# Side-chain edits at the interface between a minibinder and an antitoxin-like domain

The target was an antitoxin Xre/MbcA/ParS-like toxin-binding domain-containing protein from Rhodobacterales, possibly represented by a single domain. Its binding site was mostly helical, with adjoining loops, and mixed hydrophobic with charged side chains.

Target sequence: MDDAERKIDEMTAELRARFENEFGDPAEMLAQPSLQPVLEALDPDYSELQKAAWLVAPCEDLDDEMPLRAVQKGEIDRVVLAAQQTRDITIG

Starting design, a 93-residue minibinder: MEEEEEEEREREETKEILEELLIDLLEVLEEWFDEFFEAMKELRKIKDGDDDDDDDDGVTPPELYERLKEAQKKMHKYFHLLHFVFRIAKSLA

Structure prediction before any mutation:
């Protein structure tokens, strides 16, 4: 168990570092006050990195716009609704 | 007495299987992160317009968009599975 936890931590840190290199620090991204309603709407089982990745990927419910960009435009309500859809995932 | 040792051995074997599963899930997750990053790099090239100075199509190729959506869905799925399996494995420790 300790060896597996260490490997999981190392691989997770590597993935986070790669995300940070492309998009910036996920913790700083998620700390923005304007994002808090969106983060509360997202599936609570999403990890920090998973939430950040969702914010920067084009979202079909937002007409292929990045949720992060839509928030920056002030479209908070639209992004909250899209985030709520992550809880009602139909994986088919 | 033998029953106690058998139960302990079975628990340890289950823990080892779950640990191997965690590592396998993380490797699959890493592969989908690679797909996500590659697709985002291509999207950035299109949005920066480094190829189309005089006239841009401005359209994200459907193939690229599909790759991003698939990678995002798979990353979500495998993050969720990883979390679930990790909780079970930890409960056996």
């Amino acid at each position: 168990m300790d060896d597996a936890e260490r490997k999981i931590d190392e691989m997770t840190a590597e993935l986070r570092a790669r995300f940070e290199n492309e998009f910036g620090d996920p913790a700083e991204m998620l700390a923005q006050p304007s994002l808090q309603p969106v983060l509360e709407a997202l599936d609570p089982d999403y990890s920090e990195l998973q939430k950040a990745a969702w914010l920067v990927a084009p979202c079909e419910d937002l007409d292929d716009e990045m949720p992060l960009r839509a928030v920056q435009k002030g479209e908070i309500d639209r992004v909250v609704l899209a985030a709520q859809q992550t809880r009602d995932i139909t994986i088919g | 007495m033998e029953e106690e040792e058998e139960e302990e051995r079975e628990r340890e074997e289950t823990k080892e299987i779950l640990e191997e599963l965690l590592i396998d899930l993380l490797e699959v997750l890493e592969e989908w992160f690679d797909e996500f990053f590659e697709a985002m790099k291509e999207l950035r090239k299109i949005k920066d317009g480094d190829d189309d100075d005089d006239d841009d199509d401005g359209v994200t190729p459907p193939e690229l968009y599909e790759r991003l959506k698939e990678a995002q869905k798979k990353m979500h799925k495998y993050f969720h599975l990883l979390h679930f399996v990790f909780r079970i494995a930890k409960s056996l420790a």

The binder's first helix ran past target Met1, Ile8, Leu15 and Phe23, while its second returned past target Pro58, Gln50 and Glu5. Both the structures and the binding outcomes were computed, and none was measured. Each variant was made from, and compared with, the best design so far, termed the reference. All edited positions belong to the binder.

## Aspartate 57 to leucine

Aspartate 57 lay in a loop, without stable target contact. The leucine variant was predicted to bind about as well as the reference and was not retained. Leucine also found no partner, which probably explains the indifference.

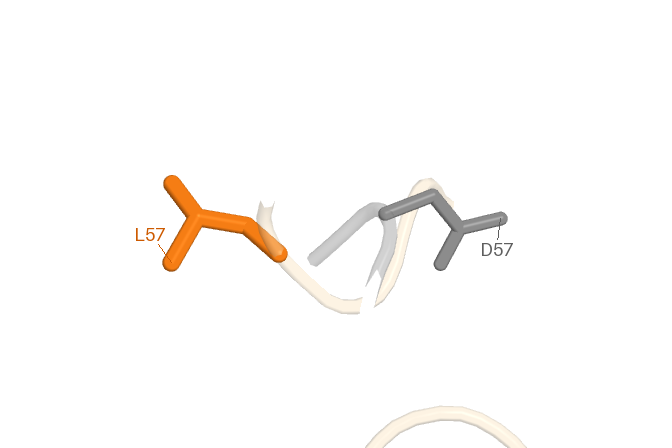
Aspartate 57 (gray, overlaid on the new pose) to leucine (orange), with no target residue (blue in other close-ups) near enough to draw. Only one of the repeated predictions is pictured each time, with dashes for its possible hydrogen bonds; a bond that most other predictions lack is treated as absent in the text.

## Lysine 47 to leucine and alanine 89 to lysine

Lysine 47, in the first helix, had no lasting contact, while alanine 89, in the second, rested on target Met1. The edits made for an essentially unchanged binder in the prediction and were dropped. Leu47 stayed free, and Lys89 exchanged the packing for a salt bridge to target Glu5, apparently an even trade.

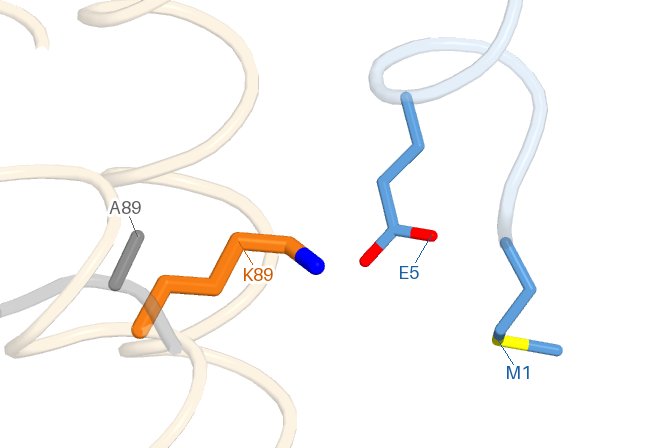
Alanine 89 to lysine, with target Met1 and Glu5.

## Leucine 26 to alanine and phenylalanine 84 to histidine

Leucine 26, in the first helix, lay against target Ile8 and Met11; phenylalanine 84, in the second, had no steady partner. This variant was expected to bind more tightly and became the reference. Ala26 only grazed those residues and His84 remained free, but binder Glu30 now reached target Met11, and binder Leu82 target Ile8. Less bulk may have let the helices settle, although neither edit was tested alone.

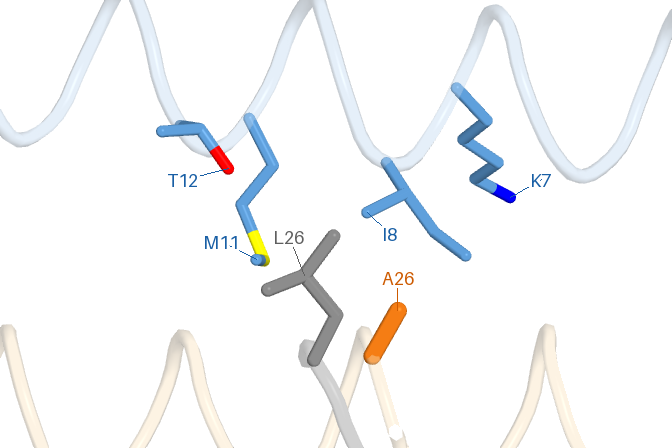
Leucine 26 to alanine, with target Ile8 and Met11.

## Isoleucine 23 to valine and leucine 82 to valine

Isoleucine 23 contacted target Ala4 and Lys7, and leucine 82 target Ile8. With both shortened, predicted binding stayed level, and the reference stood. Val23 kept only Ala4 and Val82 scarcely reached Ile8, suggesting that the lost packing contributed little.

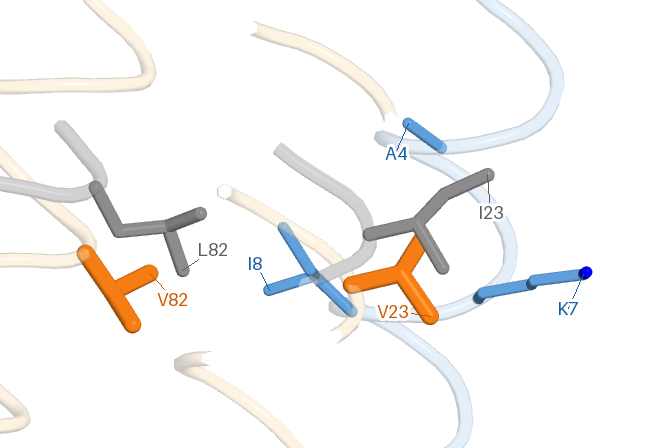
Isoleucine 23 and leucine 82 to valine, with target Ala4, Lys7 and Ile8.

## Leucine 68 to valine

Leucine 68, in the second helix, sat against Pro58 in a target loop. The valine variant was predicted to bind better and was carried forward. Val68 kept that contact, while binder Lys69 gained packing against target Glu60. The shorter side chain may have accommodated the loop more closely.

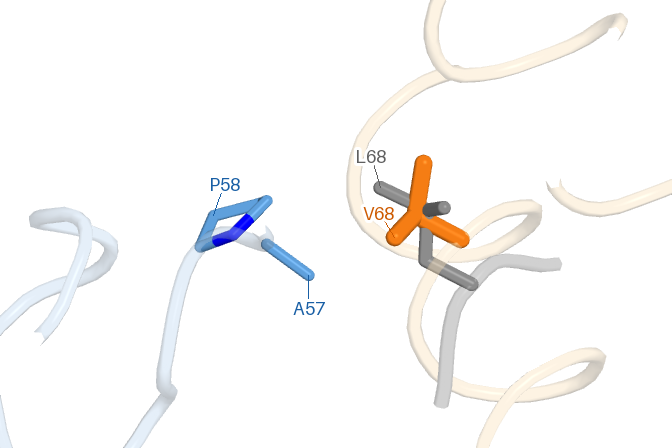
Leucine 68 to valine, with target Ala57 and Pro58.

## Glutamate 19 to asparagine and lysine 90 to arginine

Glutamate 19 touched target Met1 and hydrogen-bonded to its backbone, while lysine 90 brushed target Met1 and Glu5. The pair yielded a binder of similar predicted strength and was not kept. Asn19 retained only the hydrogen bond, and Arg90 leaned on Met1, perhaps compensating.

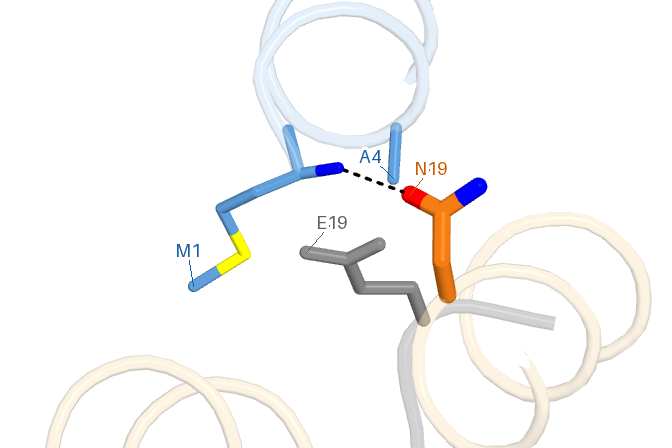
Glutamate 19 to asparagine, with target Met1 and Ala4.

## Lysine 15 to arginine

Lysine 15, in the first helix, made no persistent contact. The arginine variant was expected to bind about as tightly, leaving the reference in place. Arg15 preserved the charge and likewise stayed off the target, consistent with a peripheral position.

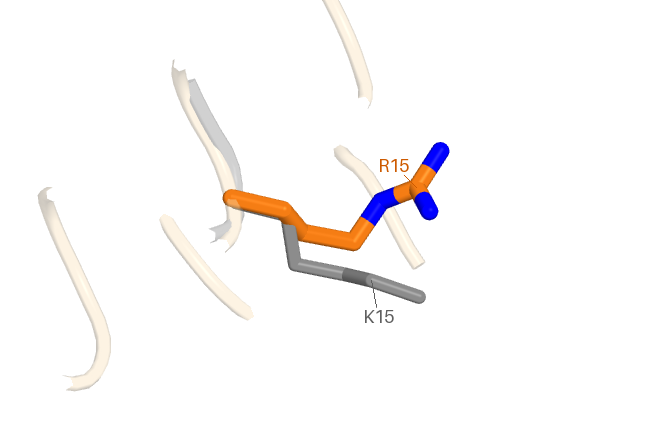
Lysine 15 to arginine, with no target residue near enough to draw.

## Phenylalanine 37 to isoleucine

Phenylalanine 37, in the first helix, covered target Arg18, Phe19 and Phe23. With isoleucine, predicted binding rose, and the edit was retained. Ile37 touched only Phe23, but binder Phe33 gained target Phe19 and binder His76 gained packing against target Gln50. Removing one ring plausibly let its neighbour seat better.

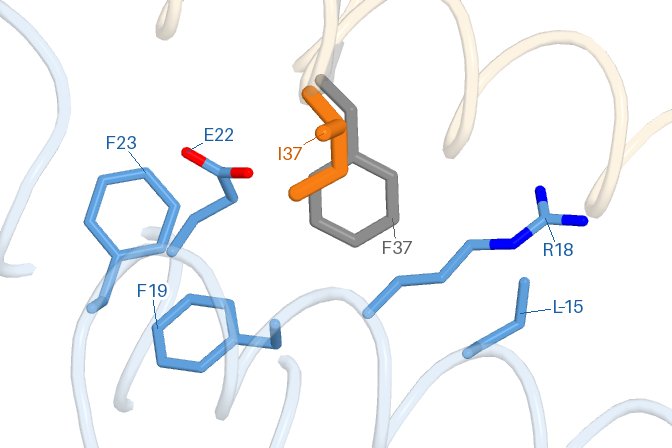
Phenylalanine 37 to isoleucine, with target Arg18, Phe19 and Phe23.

## Leucine 43 to phenylalanine

Leucine 43, late in the first helix, contacted target Pro58. The phenylalanine variant was predicted to bind about equally well and was set aside. The ring met the same proline, so its extra surface apparently added little.

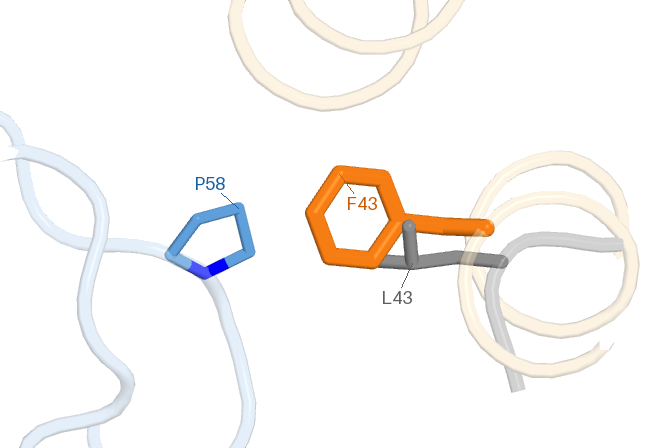
Leucine 43 to phenylalanine, with target Pro58.

## Phenylalanine 33 to leucine

Phenylalanine 33, in the first helix, nestled among target Leu15, Phe19 and Leu49. Leucine made for a far worse predicted binder and was rejected. Leu33 reached only Leu15, and contacts with target Met1, Ile8 and Met11 were lost elsewhere. Hydrophobicity without the ring's reach seemed insufficient for this cluster.

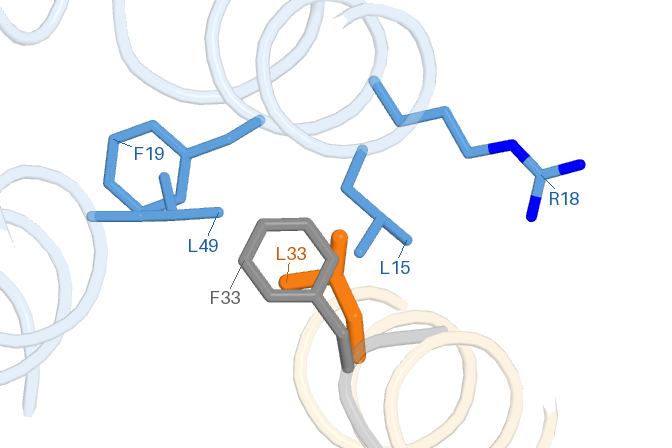
Phenylalanine 33 to leucine, with target Leu15, Phe19 and Leu49.

## Lysine 15 to arginine, revisited

In the current reference, lysine 15 lightly touched target Met1. The arginine variant was expected to bind about as tightly and was not adopted. Arg15 also only skimmed Met1, probably too marginally to matter.

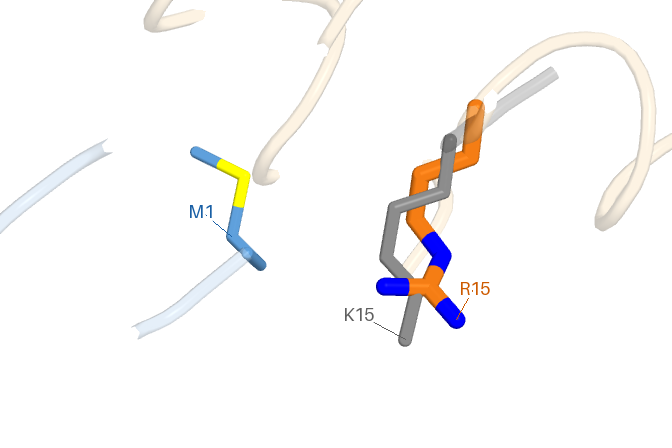
Lysine 15 to arginine, with target Met1.

## Valine 68 to tyrosine and phenylalanine 79 to arginine

In the second helix, valine 68 met target Pro58, and phenylalanine 79 met target Leu49 and Gln50. Predicted binding fell sharply, and both edits were discarded. The binder could not be placed reliably, leaving its contacts unknown. Crowding at the proline or a charge beside the hydrophobic leucine could each be responsible.

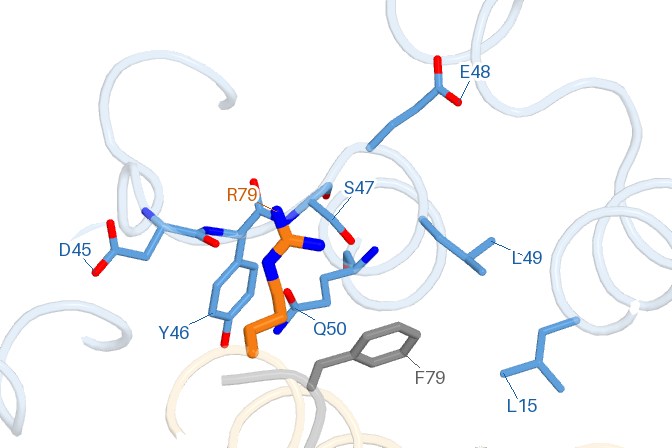
Phenylalanine 79 to arginine, overlaid on the earlier pose, with target Tyr46, Leu49 and Gln50.

## Leucine 29 to alanine

Leucine 29, in the first helix, rested against target Met11. The alanine variant was predicted to bind much the same, and the reference remained. Ala29 had no steady contact, implying that this packing was dispensable.

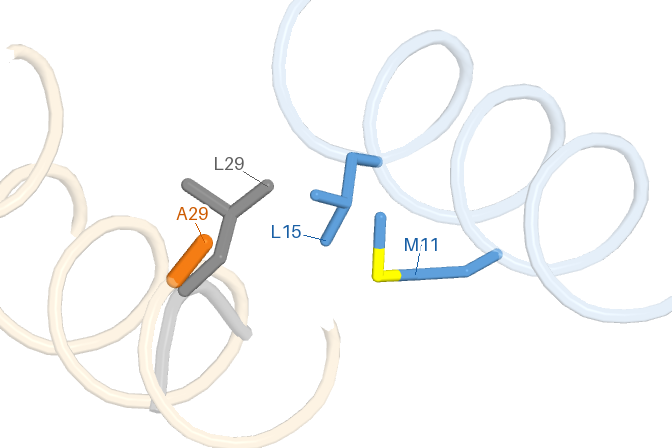
Leucine 29 to alanine, with target Met11 and Leu15.

## Leucine 22 to alanine and leucine 29 to phenylalanine

Leucine 22 spanned target Met1 and Ile8, while leucine 29 touched target Met11. Together the edits gave a worse predicted binder and were dropped. Ala22 hardly reached Ile8, Phe29 engaged target Leu15 and Gln50, and binder His76 and Val68 lost target Gln50 and Pro58, respectively. Either the missing leucine 22 or displacement by the new ring might explain the decline.

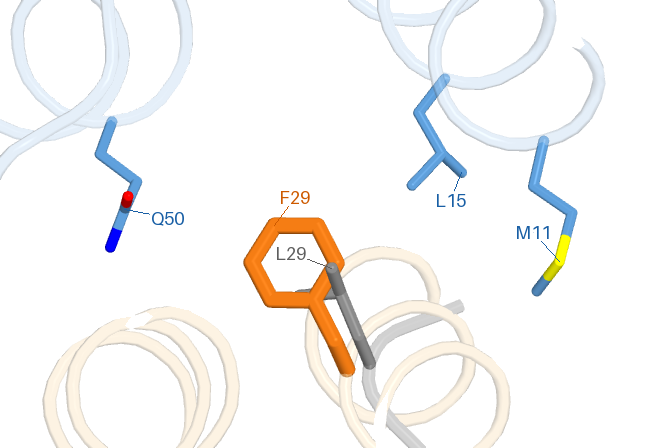
Leucine 29 to phenylalanine, with target Met11, Leu15 and Gln50.

## Lysine 15 to arginine, phenylalanine 33 to leucine and tyrosine 65 to lysine

Lysine 15 grazed target Met1, phenylalanine 33 occupied its hydrophobic cluster, and tyrosine 65 lay on target Pro58 and Asp64. This variant was expected to bind far more weakly and was rejected. Arg15 changed little, Lys65 traded Pro58 for a salt bridge with Asp64, and Leu33 kept only target Leu15. Given its effect alone, Leu33 was the likely cause.

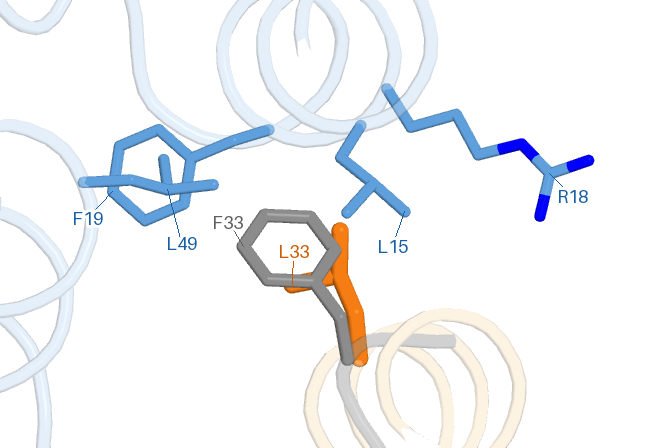
Phenylalanine 33 to leucine, with target Leu15, Arg18, Phe19 and Leu49.

## Glutamate 19 to aspartate and phenylalanine 33 to glutamine

Glutamate 19 held target Met1, and phenylalanine 33 bridged target Leu15, Phe19 and Leu49. Computed binding went down, and neither edit was kept. Asp19 preserved its contacts and added target Ala4. Gln33 touched Leu15 and hydrogen-bonded to its backbone but lost the other two partners, probably the costlier change.

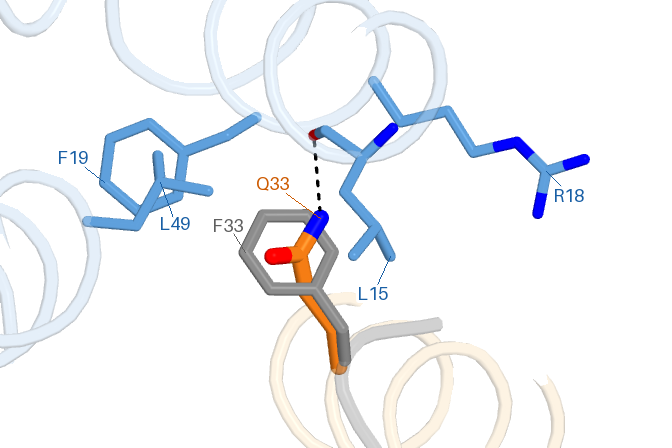
Phenylalanine 33 to glutamine, with target Leu15, Phe19 and Leu49.

## Leucine 29 to tryptophan and leucine 43 to tryptophan

These leucines contacted target Met11 and Pro58, respectively. The double tryptophan variant was predicted to bind about the same and was not retained. Trp29 shifted to target Thr12 and Leu15, and Trp43 stayed on Pro58. Any gains may have been offset as binder Leu82 and Phe86 left target Ile8.

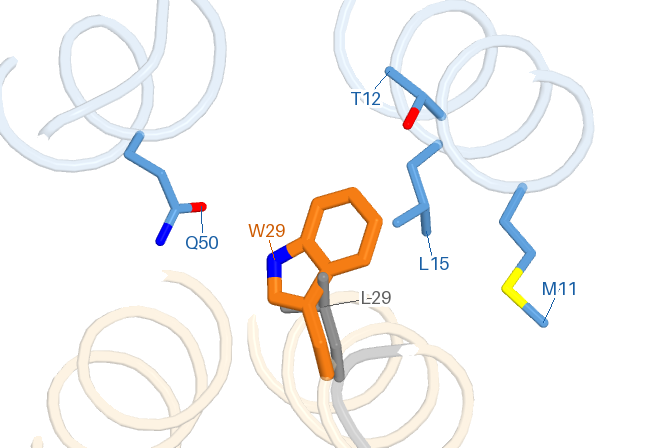
Leucine 29 to tryptophan, with target Met11, Thr12 and Leu15.

## Histidine 76 to glutamate

Histidine 76, in the second helix, lay against target Tyr46 and Gln50, hydrogen-bonding to the latter. Glutamate made for a comparable predicted binder, so the reference stood. Glu76 lost Gln50 but touched and hydrogen-bonded to Tyr46, one polar interaction seemingly replacing another.

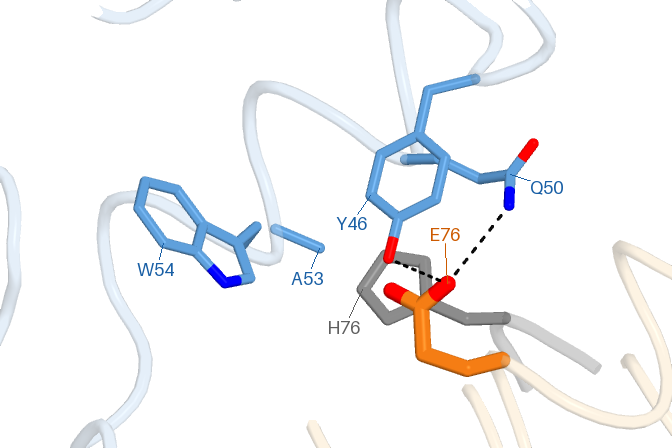
Histidine 76 to glutamate, with target Tyr46 and Gln50.

## Glutamate 27 to aspartate, glutamate 30 to isoleucine and tryptophan 32 to lysine

In the first helix, glutamate 27 and tryptophan 32 lacked stable contacts, while glutamate 30 touched target Met11 near the like-charged target Glu14. This variant was expected to bind more tightly and became the reference. Asp27 formed a salt bridge with target Lys7, Ile30 covered target Met11 and Leu15, and Lys32 stayed free. Relieved repulsion, added packing and the ion pair may all have helped, but their shares were not separated. Binder Phe33 lost target Leu49, suggesting that this contact was not essential.

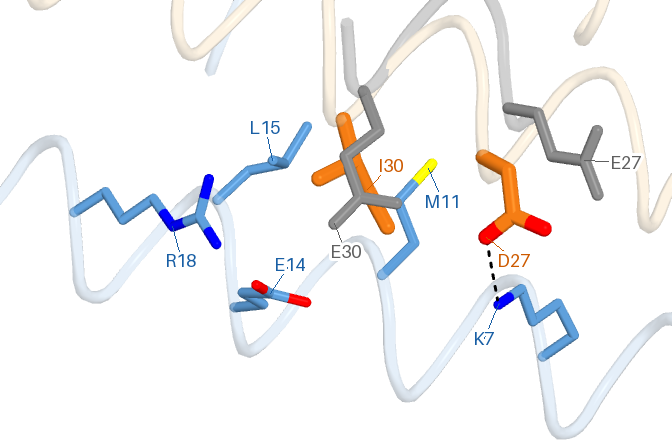
Glutamate 30 to isoleucine and glutamate 27 to aspartate, with target Lys7, Met11, Glu14 and Leu15.

## The resulting design and the target's preferences

This last variant was the best overall, with a confidently modelled interface and far better predicted binding than the start. Its retained edits gave Ala26, Asp27, Ile30, Lys32, Ile37, Val68 and His84.

Final sequence: MEEEEEEEREREETKEILEELLIDLADVLIEKFDEFIEAMKELRKIKDGDDDDDDDDGVTPPELYERVKEAQKKMHKYFHLLHHVFRIAKSLA

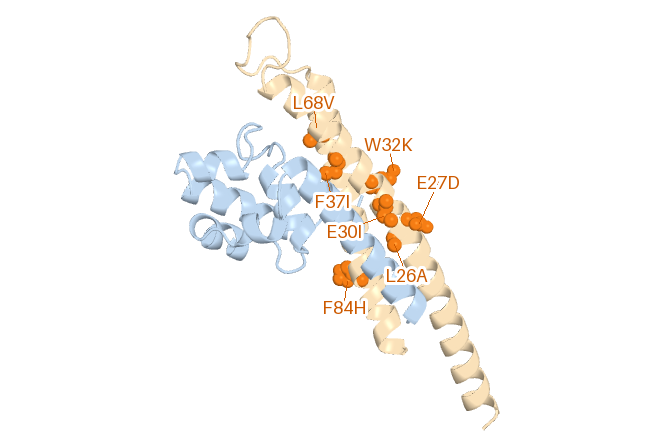
The final complex, with the target pale blue, the binder pale orange and side chains differing from the start as orange spheres.

The predictions favored an aromatic anchor at binder position 33, reaching target Leu15 and Phe19, supported by compact hydrophobic residues: isoleucine 37 against target Phe23 and valine 68 against target Pro58. In combination with other edits, they also favored a small residue at 26, a nonpolar one at 30 near target Met11 and Glu14, and an acid at 27 facing target Lys7. Salt bridges from binder Asp34, Arg44, Lys69 and Lys90 complemented this core, although their individual value was not established.

Binder positions 15, 43, 57 and 76 tolerated the substitutions tried without predicted gain, and position 29 accepted alanine or, in a paired edit, tryptophan. The predictions argued most clearly against giving up the ring at 33. On evidence from paired edits only, they also disfavored bulk at 68 together with a positive charge at 79, and truncation at 22 together with phenylalanine at 29.